# Swapping residues in a nanobody against a phage tail assembly protein

The target is a phage tail assembly protein from Comamonas: MRVQDSDTQDTTTQAIDSAQSAAAQDDKIRTVTLEEPITRPSGQKIEVITIRKPMGGALRRVTLSDLLSLNTDALQTVLPRVTEPVLVKPDFDLIDPVDLVKLGTELVSFFVPKKERS

The starting nanobody, numbered sequentially like the target, is: QVQLVESGGGSVQPGESLRLSCQASGRSPLFLEMAWYRQAPGKQRELVARITFAGSIKYGDSAWGRFTISRDNTRNTVYLQMTSLNVEDTAVYYCNGEAFGAGGKGEVADYWGRGTQVTVSS

The two are predicted to dock like this:
């Protein structure tokens, strides 16, 4: 819940933060805008998917090697566990391959420590 | 081997704009993230901006509101549009890319360009 709007901070800065947070990198949550939105049979249109950093249980029954290779079976196993809206199996029949790569690379980016910078 | 090659640096006056480009040479790997860093004389290297393959962006404090990062995944190219430049932006700007490791063991390797000089002087 937003506590209150009488915050003395600049309203323009607040709006910019909100918009940039929707597109910004976070250590635990990322958003992905699909190139080709998914329309489910229900009529629900999915344009943006939020991915949470997977915890150990979310990686059950997949190998990190398969995820780092963007193996499609591994992605279809893990992504339902960490996405909002929750992606389900029929969604993967509808998703554009470029968007699957976008989701996969964003997922993998959570696993990579940034230690090899010179 | 893959090399990141920066271009677009140069000398400008305060208030002017520059656009930096960085392209991977040869048959490059998939870069899961690309970034711009800068280092001014006597200062530590700092993040300017970074962008994932999916387009998630983080700006460093110095860049926010004035610089825009973008990438063209089909050309393996990252850009930095710099506007409203001031003398404090004078630095060597480095391109960075993180790719799935060439070692085949799921490691991610860092790639760095040699840098391009940006000089803002009145």
């Amino acid at each position: 819940m937003r506590v209150q709007d009488s915050d003395t901070q600049d309203t323009t800065t607040q709006a910019i933060d909100s918009a940039q947070s929707a597109a910004a990198q976070d250590d635990k949550i990322r958003t992905v805008t699909l190139e080709e939105p998914i329309t489910r049979p229900s009529g629900q249109k999915i344009e943006v998917i939020t991915i949470r950093k997977p915890m150990g249980g979310a990686l059950r029954r997949v190998t990190l090697s398969d995820l780092l290779s963007l193996n499609t079976d591994a992605l279809q196993t893990v992504l339902p566990r960490v996405t909002e809206p929750v992606l389900v199996k029929p969604d993967f029949d509808l998703i554009d391959p470029v968007d699957l790569v976008k989701l996969g690379t964003e997922l993998v980016s959570f696993f990579v420590p940034k230690k090899e910078r010179s | 081997q893959v090399q990141l090659v920066e271009s677009g640096g140069g000398s400008v006056q305060p208030g002017e704009s520059l656009r930096l480009s960085c392209q991977a040479s040869g048959r490059s790997p998939l870069f899961l993230e690309m970034a711009w860093y800068r280092q001014a004389p006597g200062k530590q290297r700092e993040l300017v901006a970074r962008i994932t393959f999916a387009g998630s962006i983080k700006y460093g404090d110095s860049a926010w509101g004035r610089f825009t990062i973008s990438r063209d995944n089909t050309r393996n190219t990252v850009y930095l549009q710099m506007t409203s430049l001031n003398v404090e932006d004078t630095a060597v700007y480095y391109c960075n890319g993180e790719a799935f490791g060439a070692g085949g063991k799921g490691e991610v390797a860092d790639y760095w360009g040699r840098g391009t000089q940006v000089t803002v002087s009145s």

Every structure and outcome here comes from computational prediction, and none from an experiment.

## Arginine 50 to methionine, aspartate 110 to asparagine

The binder's Arg50, in CDR2, lies against target Gln25 and hydrogen-bonds to it, while Asp110 in CDR3 grazes target Arg117. What happens when methionine and asparagine remove both charges?

Predicted affinity decreases sharply, and the starting design remains our reference. The mutant cannot be placed reliably on the target. Arg50 had more contact to lose, so its swap is the likelier cause.

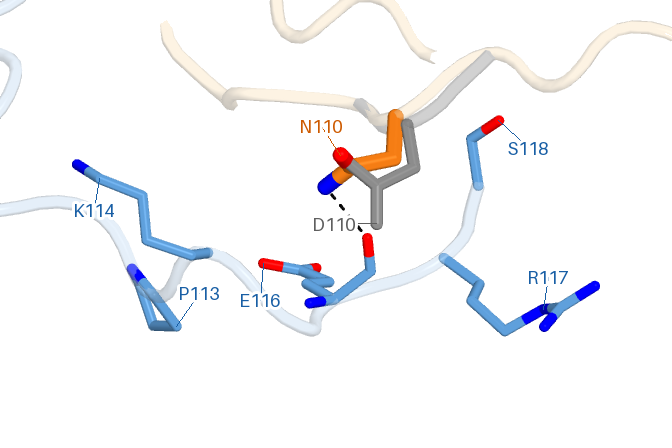
Aspartate 110 to asparagine near target Glu116 and Arg117, with the old side chain gray, the new one orange and target residues blue. Dashes in these pictures mark polar contacts in a single prediction; the text counts only contacts that most of the models share.

## Alanine 54 to leucine, isoleucine 57 to phenylalanine

In CDR2, Ala54 rests against target Lys102 and Glu106, and Ile57 forms backbone hydrogen bonds with target Ala23 and Gln25. How do the bulkier leucine and phenylalanine fare?

They are predicted to impair binding severely, leaving no dependable complex. Leucine may crowd the target helix, though the two swaps cannot be separated.

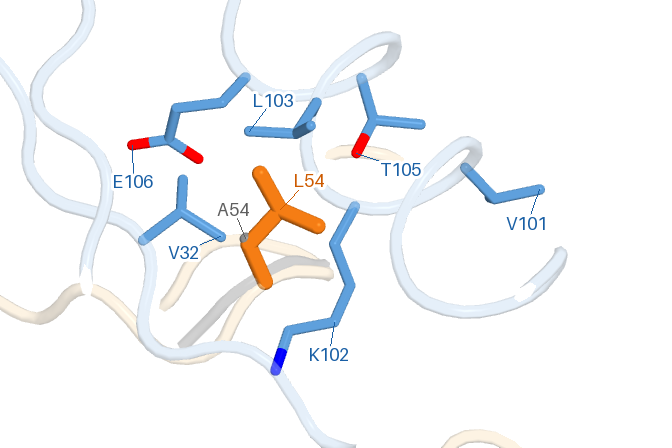
Alanine 54 to leucine, overlaid on the reference pose beside target Lys102 and Glu106.

## Glycine 55 to tyrosine, glycine 106 to lysine

Gly55 in CDR2 brushes target Ala23, and Gly106 in CDR3 brushes target Leu68. What if they become tyrosine and lysine?

The result is a large decrease in predicted affinity, with no settled binding position. Glycine permits backbone shapes that other residues resist, so either loop may be strained.

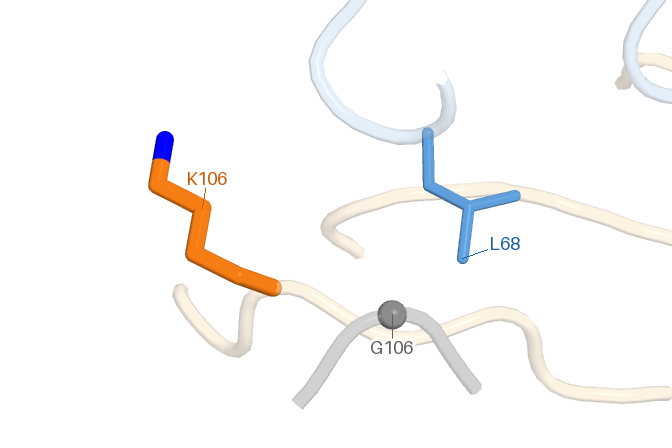
Glycine 106 to lysine, overlaid on the reference pose near target Leu68.

## Phenylalanine 100 to lysine

The ring of Phe100 in CDR3 lies against target Leu68 and Leu70. What does lysine do in its place?

This swap alone is predicted to impair binding greatly. No trustworthy complex emerges, probably because a charge is costly to bury against two leucines.

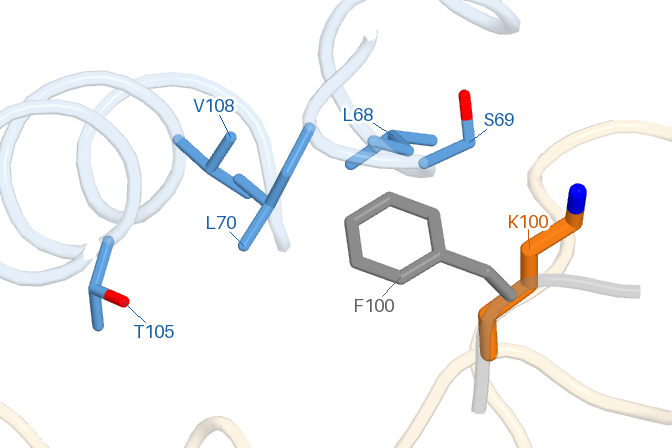
Phenylalanine 100 to lysine, with target Leu68, Leu70 and Val108.

## Arginine 50 to leucine, valine 108 to lysine

Binder Arg50 hydrogen-bonds to target Gln25, and the binder's Val108, in CDR3, touches target Val112. What follows from leucine at 50 and lysine at 108?

Predicted affinity falls steeply, and the mutant's placement is uncertain. Either mismatch could be responsible: leucine cannot make arginine's hydrogen bond, and lysine brings charge to a nonpolar contact.

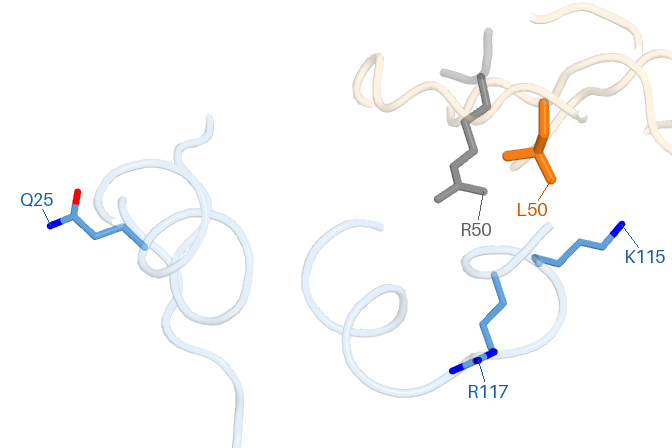
Arginine 50 to leucine, with target Gln25, Lys115 and Arg117.

## Phenylalanine 53 to tyrosine, serine 56 to asparagine

In CDR2, Phe53 covers target Val101, Lys102 and Thr105, while Ser56 hydrogen-bonds to target Gln25 and Glu106. Do tyrosine and asparagine, both close relatives, make a difference?

They are predicted to improve binding, and this mutant becomes the reference. Tyr53 stays against target Lys102 and Thr105 and adds a backbone hydrogen bond with Glu106. Asn56 meets target Arg30 and hydrogen-bonds to Thr31 and Glu106.

The nanobody shifts, losing its Ile57 backbone bonds and gaining a salt bridge from its Arg50 to target Asp27. Asparagine's amide may help by linking a target strand to the helix, but the credit belongs to the pair.

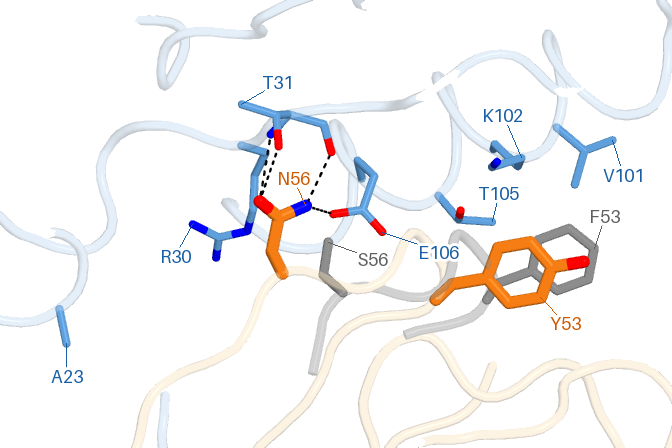
Serine 56 to asparagine and phenylalanine 53 to tyrosine, with target Arg30, Thr31, Lys102 and Glu106.

## Leucine 32 to asparagine, lysine 58 to arginine

Leu32 in CDR1 now leans on target Thr105, and Lys58 in CDR2 forms a salt bridge with target Asp27. What should we expect from asparagine and arginine?

Binding is predicted to be much impaired, with no convincing arrangement of the two proteins. Since arginine keeps the positive charge, suspicion falls mainly on losing leucine's nonpolar surface.

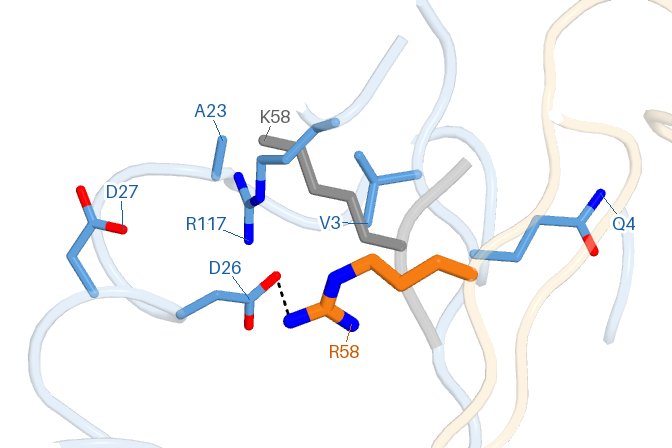
Lysine 58 to arginine, with target Asp26 and Asp27.

## Alanine 102 to leucine, valine 108 to isoleucine

In the binder's CDR3, Ala102 has no lasting contact with the target, and Val108 touches target Val112. What comes of enlarging them to leucine and isoleucine?

Predicted affinity increases greatly, and both swaps enter the reference. Ile108 reaches target Leu68, while Leu102 still finds no regular partner. The nanobody moves, bringing its Leu32 from target Thr105 to Ser109 and its Glu98 against target Val112. A better nonpolar fit for isoleucine is plausible, although Leu102 could also reshape the loop.

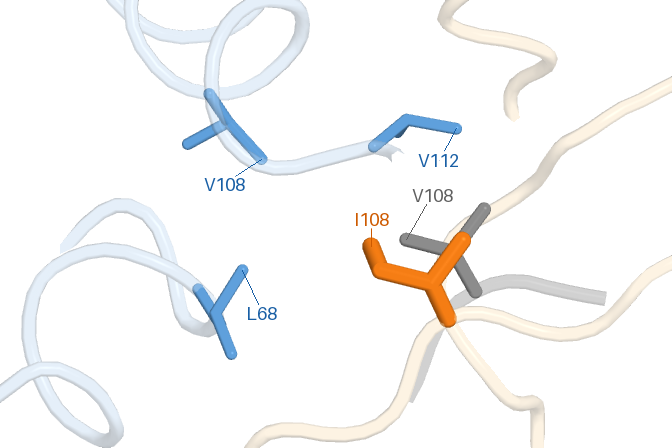
Binder valine 108 to isoleucine, with target Leu68, Val108 and Val112.

## Isoleucine 57 to methionine, asparagine 96 to tryptophan

Binder Ile57 now only skims target Ala23 and Ala24, while Asn96 in CDR3 hydrogen-bonds to target Lys115. How do methionine and tryptophan compare?

This mutant's predicted affinity is far lower. Met57 makes no sustained contact, and Trp96 lies against target Arg117 instead of bonding to Lys115. The large ring may be a poor substitute for a small polar group.

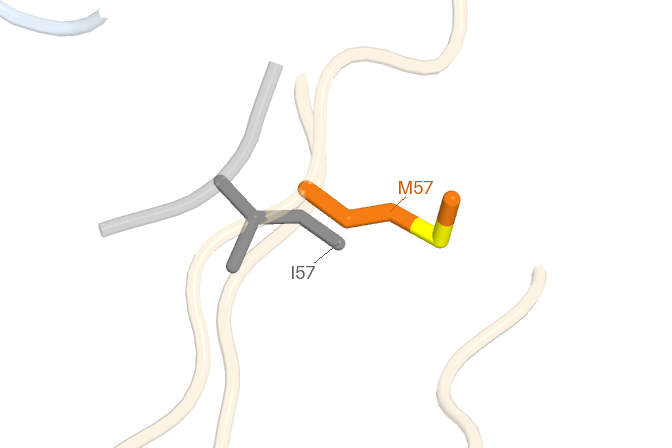
Isoleucine 57 to methionine, with no target residue near enough to show.

## Leucine 30 to glutamate, threonine 52 to asparagine, tyrosine 53 to aspartate, phenylalanine 100 to leucine

Leu30 in CDR1 grazes target Val101 and Thr105, and binder Thr52 and Tyr53 both hydrogen-bond with target Glu106. Binder Phe100 sits among target Leu68, Leu70, Thr105 and Val108. Where do glutamate, aspartate and the other two swaps, asparagine at 52 and leucine at 100, take us?

Together they are predicted to impair binding heavily, and no reliable complex is found. Two new acids near a helix carrying target Glu106 could be unfavorable, but four swaps obscure the cause.

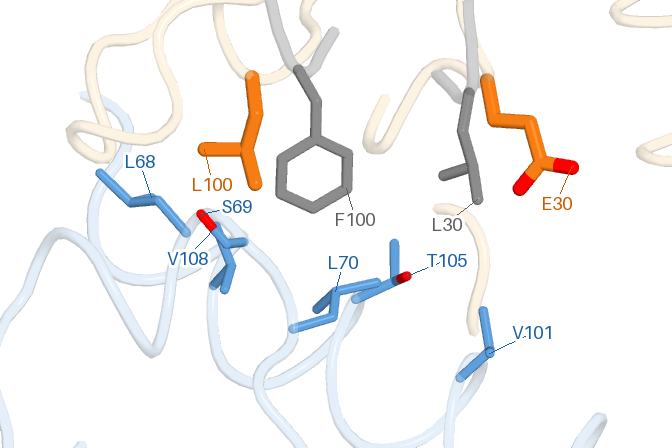
Phenylalanine 100 to leucine and leucine 30 to glutamate, overlaid on the reference pose with target Leu68, Leu70, Val101 and Thr105.

## Glutamate 33 to isoleucine

Glu33 in CDR1 has lost its original hydrogen bond to target Gln25 and now just reaches target Val112. What does isoleucine change?

Predicted affinity increases, giving a new reference. Ile33 settles against target Ser109 and Val112, and binder Leu32 moves back to target Thr105. A branched hydrocarbon probably suits this surface better than a carboxylate. The gain comes even though binder Arg50 and Lys58 approach the like charges of target Arg30 and Lys114.

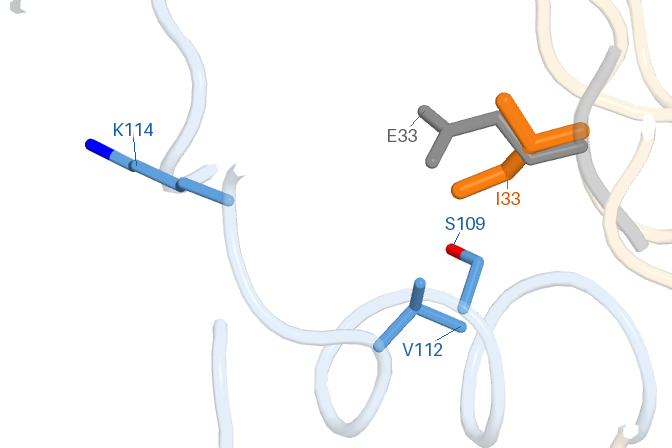
Glutamate 33 to isoleucine, with target Ser109, Val112 and Lys114.

## Glutamate 98 to asparagine, phenylalanine 100 to valine, lysine 105 to glycine, glutamate 107 to glycine

In CDR3, Glu98 touches target Val112 and pairs with target Lys115, and Phe100 covers the patch around target Leu68 and Leu70. Binder Lys105 and Glu107 lightly touch target Ser69 and Leu68, respectively. What if all four shrink, to asparagine, valine and two glycines?

The mutant is predicted to improve binding, and all four swaps carry forward. Asn98 keeps target Val112 and hydrogen-bonds to Lys115. Val100 and Gly107 only graze target Leu68, and Gly105 has no stable contact. Meanwhile, binder Ile108 gains target Phe111, and binder Leu32 regains target Ser109.

The phenylalanine ring is therefore dispensable in this setting. Perhaps a slimmer, more flexible loop lets its neighbors fit better.

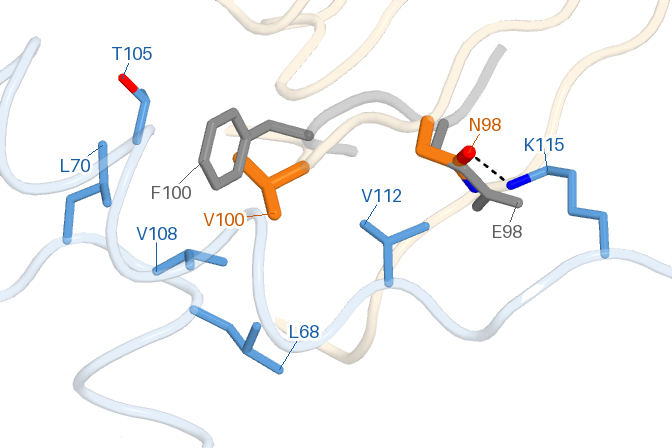
Phenylalanine 100 to valine and glutamate 98 to asparagine, with target Leu68, Leu70, Val112 and Lys115.

## Isoleucine 33 to phenylalanine, alanine 54 to arginine

Binder Ile33 contacts target Ser109 and Val112, while binder Ala54 sits against target Glu106 and shares a backbone hydrogen bond with it. How does the target receive phenylalanine and arginine?

Predicted affinity drops a long way, with no clear docking position. Arginine could in principle pair with the glutamate, but either new side chain may be too large for its site.

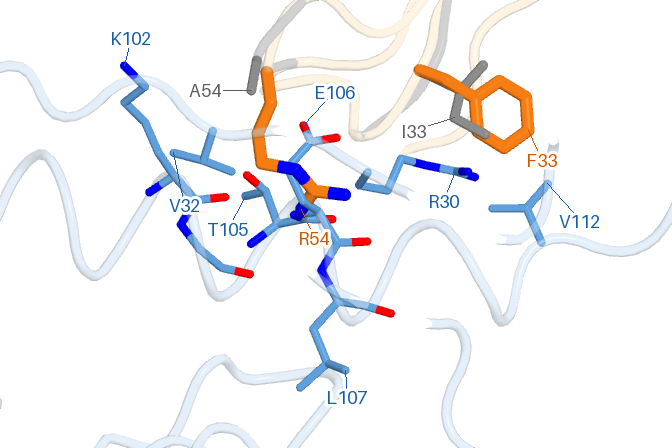
Alanine 54 to arginine and isoleucine 33 to phenylalanine, overlaid on the reference pose with target Arg30, Glu106 and Val112.

## Glycine 106 to aspartate

The binder's Gly106 makes only glancing contact with target Leu68. Does an aspartate here matter?

Predicted affinity is essentially unchanged, so the reference keeps glycine. Asp106 has no persistent target contact and probably faces solvent, where a charge costs little.

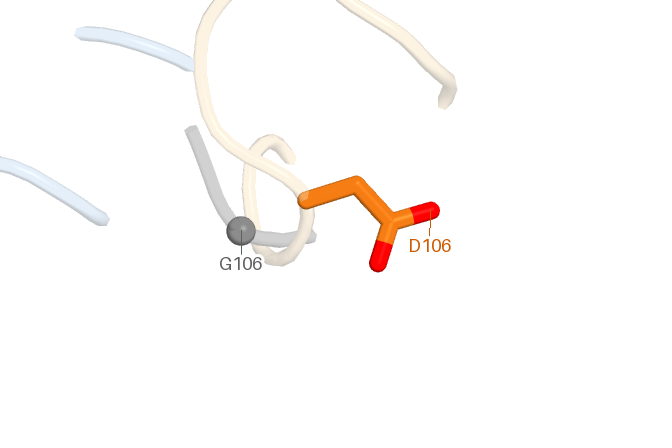
Glycine 106 to aspartate, with no target residue close enough to draw.

## Leucine 30 to isoleucine, arginine 50 to asparagine, alanine 54 to valine, glycine 106 to glutamate

Binder Leu30 touches target Thr105, and binder Arg50 pairs with target Asp27. The binder's Ala54 adjoins target Glu106, and its Gly106 skims target Leu68. What is the net effect of isoleucine, asparagine, valine and glutamate?

They are predicted to impair binding. In a shifted complex, Ile30 hardly reaches the target, and neither Asn50 nor the new glutamate holds a contact. Val54 keeps alanine's contacts and adds target Lys102, which binder Tyr53 loses. The missing salt bridge is one plausible cause.

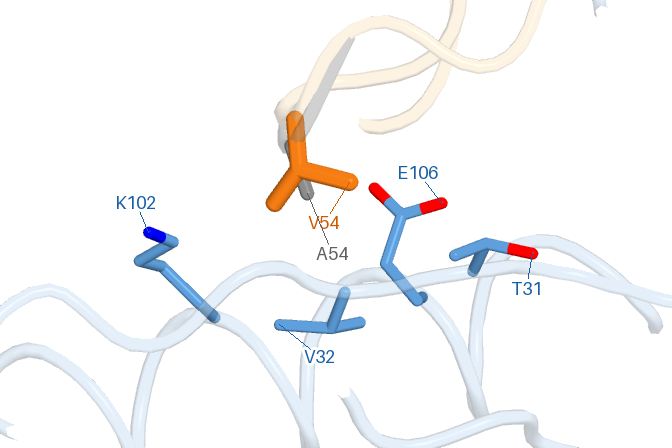
Alanine 54 to valine, with target Lys102 and Glu106.

## Leucine 32 to proline, asparagine 56 to serine

Binder Leu32 spans target Thr105, Val108 and Ser109, and binder Asn56 links target Arg30 and Thr31 with Glu106. What happens with proline at 32 and the original serine at 56?

Predicted affinity decreases. Pro32 touches the same residues, but Ser56 keeps only the bond to target Glu106. The nanobody shifts, and its Tyr53 and Ala54 lose their backbone bonds with that glutamate. Serine seems too short to reach the target strand, though proline may also distort CDR1.

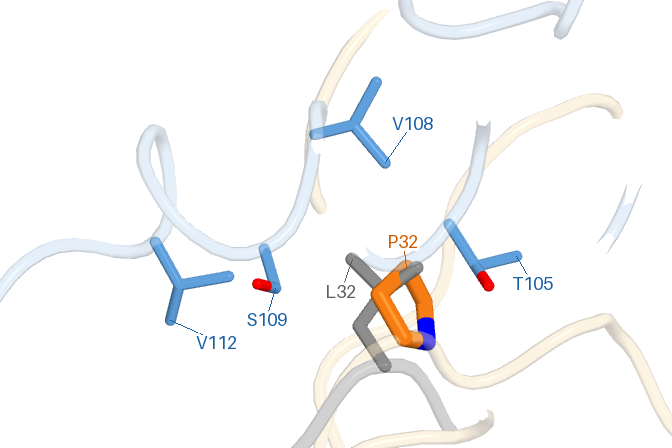
Leucine 32 to proline, with target Thr105, Val108 and Ser109.

## Isoleucine 33 to methionine, tyrosine 53 to phenylalanine

Binder Ile33 rests on target Ser109 and Val112. Binder Tyr53 lies along target Lys102 and Thr105, with a backbone bond to Glu106. What do methionine and the original phenylalanine bring?

Predicted binding stays about level, and the reference stands. Met33 keeps the same partners, while Phe53 gains target Val101 and loses the backbone bond. Nonpolar character at 33 and a ring at 53 may matter more than exact identity, unless opposing effects cancel.

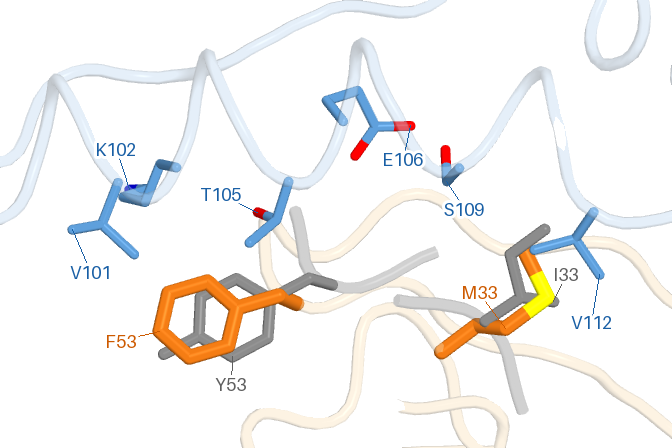
Tyrosine 53 to phenylalanine and isoleucine 33 to methionine, with target Val101, Lys102, Ser109 and Val112.

## What the target wants from a binder

The best design is the reference completed by the four CDR3 swaps. It carries Ile33, Tyr53, Asn56, Asn98, Val100, Leu102, Gly105, Gly107 and Ile108, and its predicted affinity is far above the starting nanobody's.

Its sequence is: QVQLVESGGGSVQPGESLRLSCQASGRSPLFLIMAWYRQAPGKQRELVARITYAGNIKYGDSAWGRFTISRDNTRNTVYLQMTSLNVEDTAVYYCNGNAVGLGGGGGIADYWGRGTQVTVSS

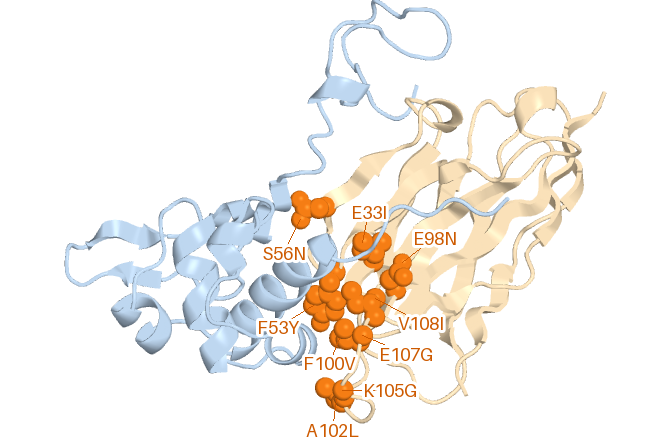
The final complex, with the target pale blue, the binder pale orange and side chains that differ from the start as orange spheres.

The predictions favor nonpolar side chains at binder positions 32, 33 and 108, covering target Leu68 and the surface from Thr105 to Val112. Isoleucine at 33 is the only gain traced to a single swap.

In CDR2, they favor an aromatic ring at 53, a small residue at 54, and hydrogen bonding from Thr52 and Asn56 to target Glu106, with the asparagine also reaching target Thr31. Positive side chains at binder positions 50 and 58 pair with target Asp27. Target Lys115 is met by the binder's polar Asn96, Asn98 and Asp110, flanked by framework Tyr37 and Trp112.

The clearest thing to avoid is lysine at binder position 100, whereas position 106 tolerates aspartate. Less certainly, because these swaps came with others, the predictions disfavor replacing the binder's Arg50 or Leu32, adding bulk at 54 or 96, and placing a charge at 53 or 108.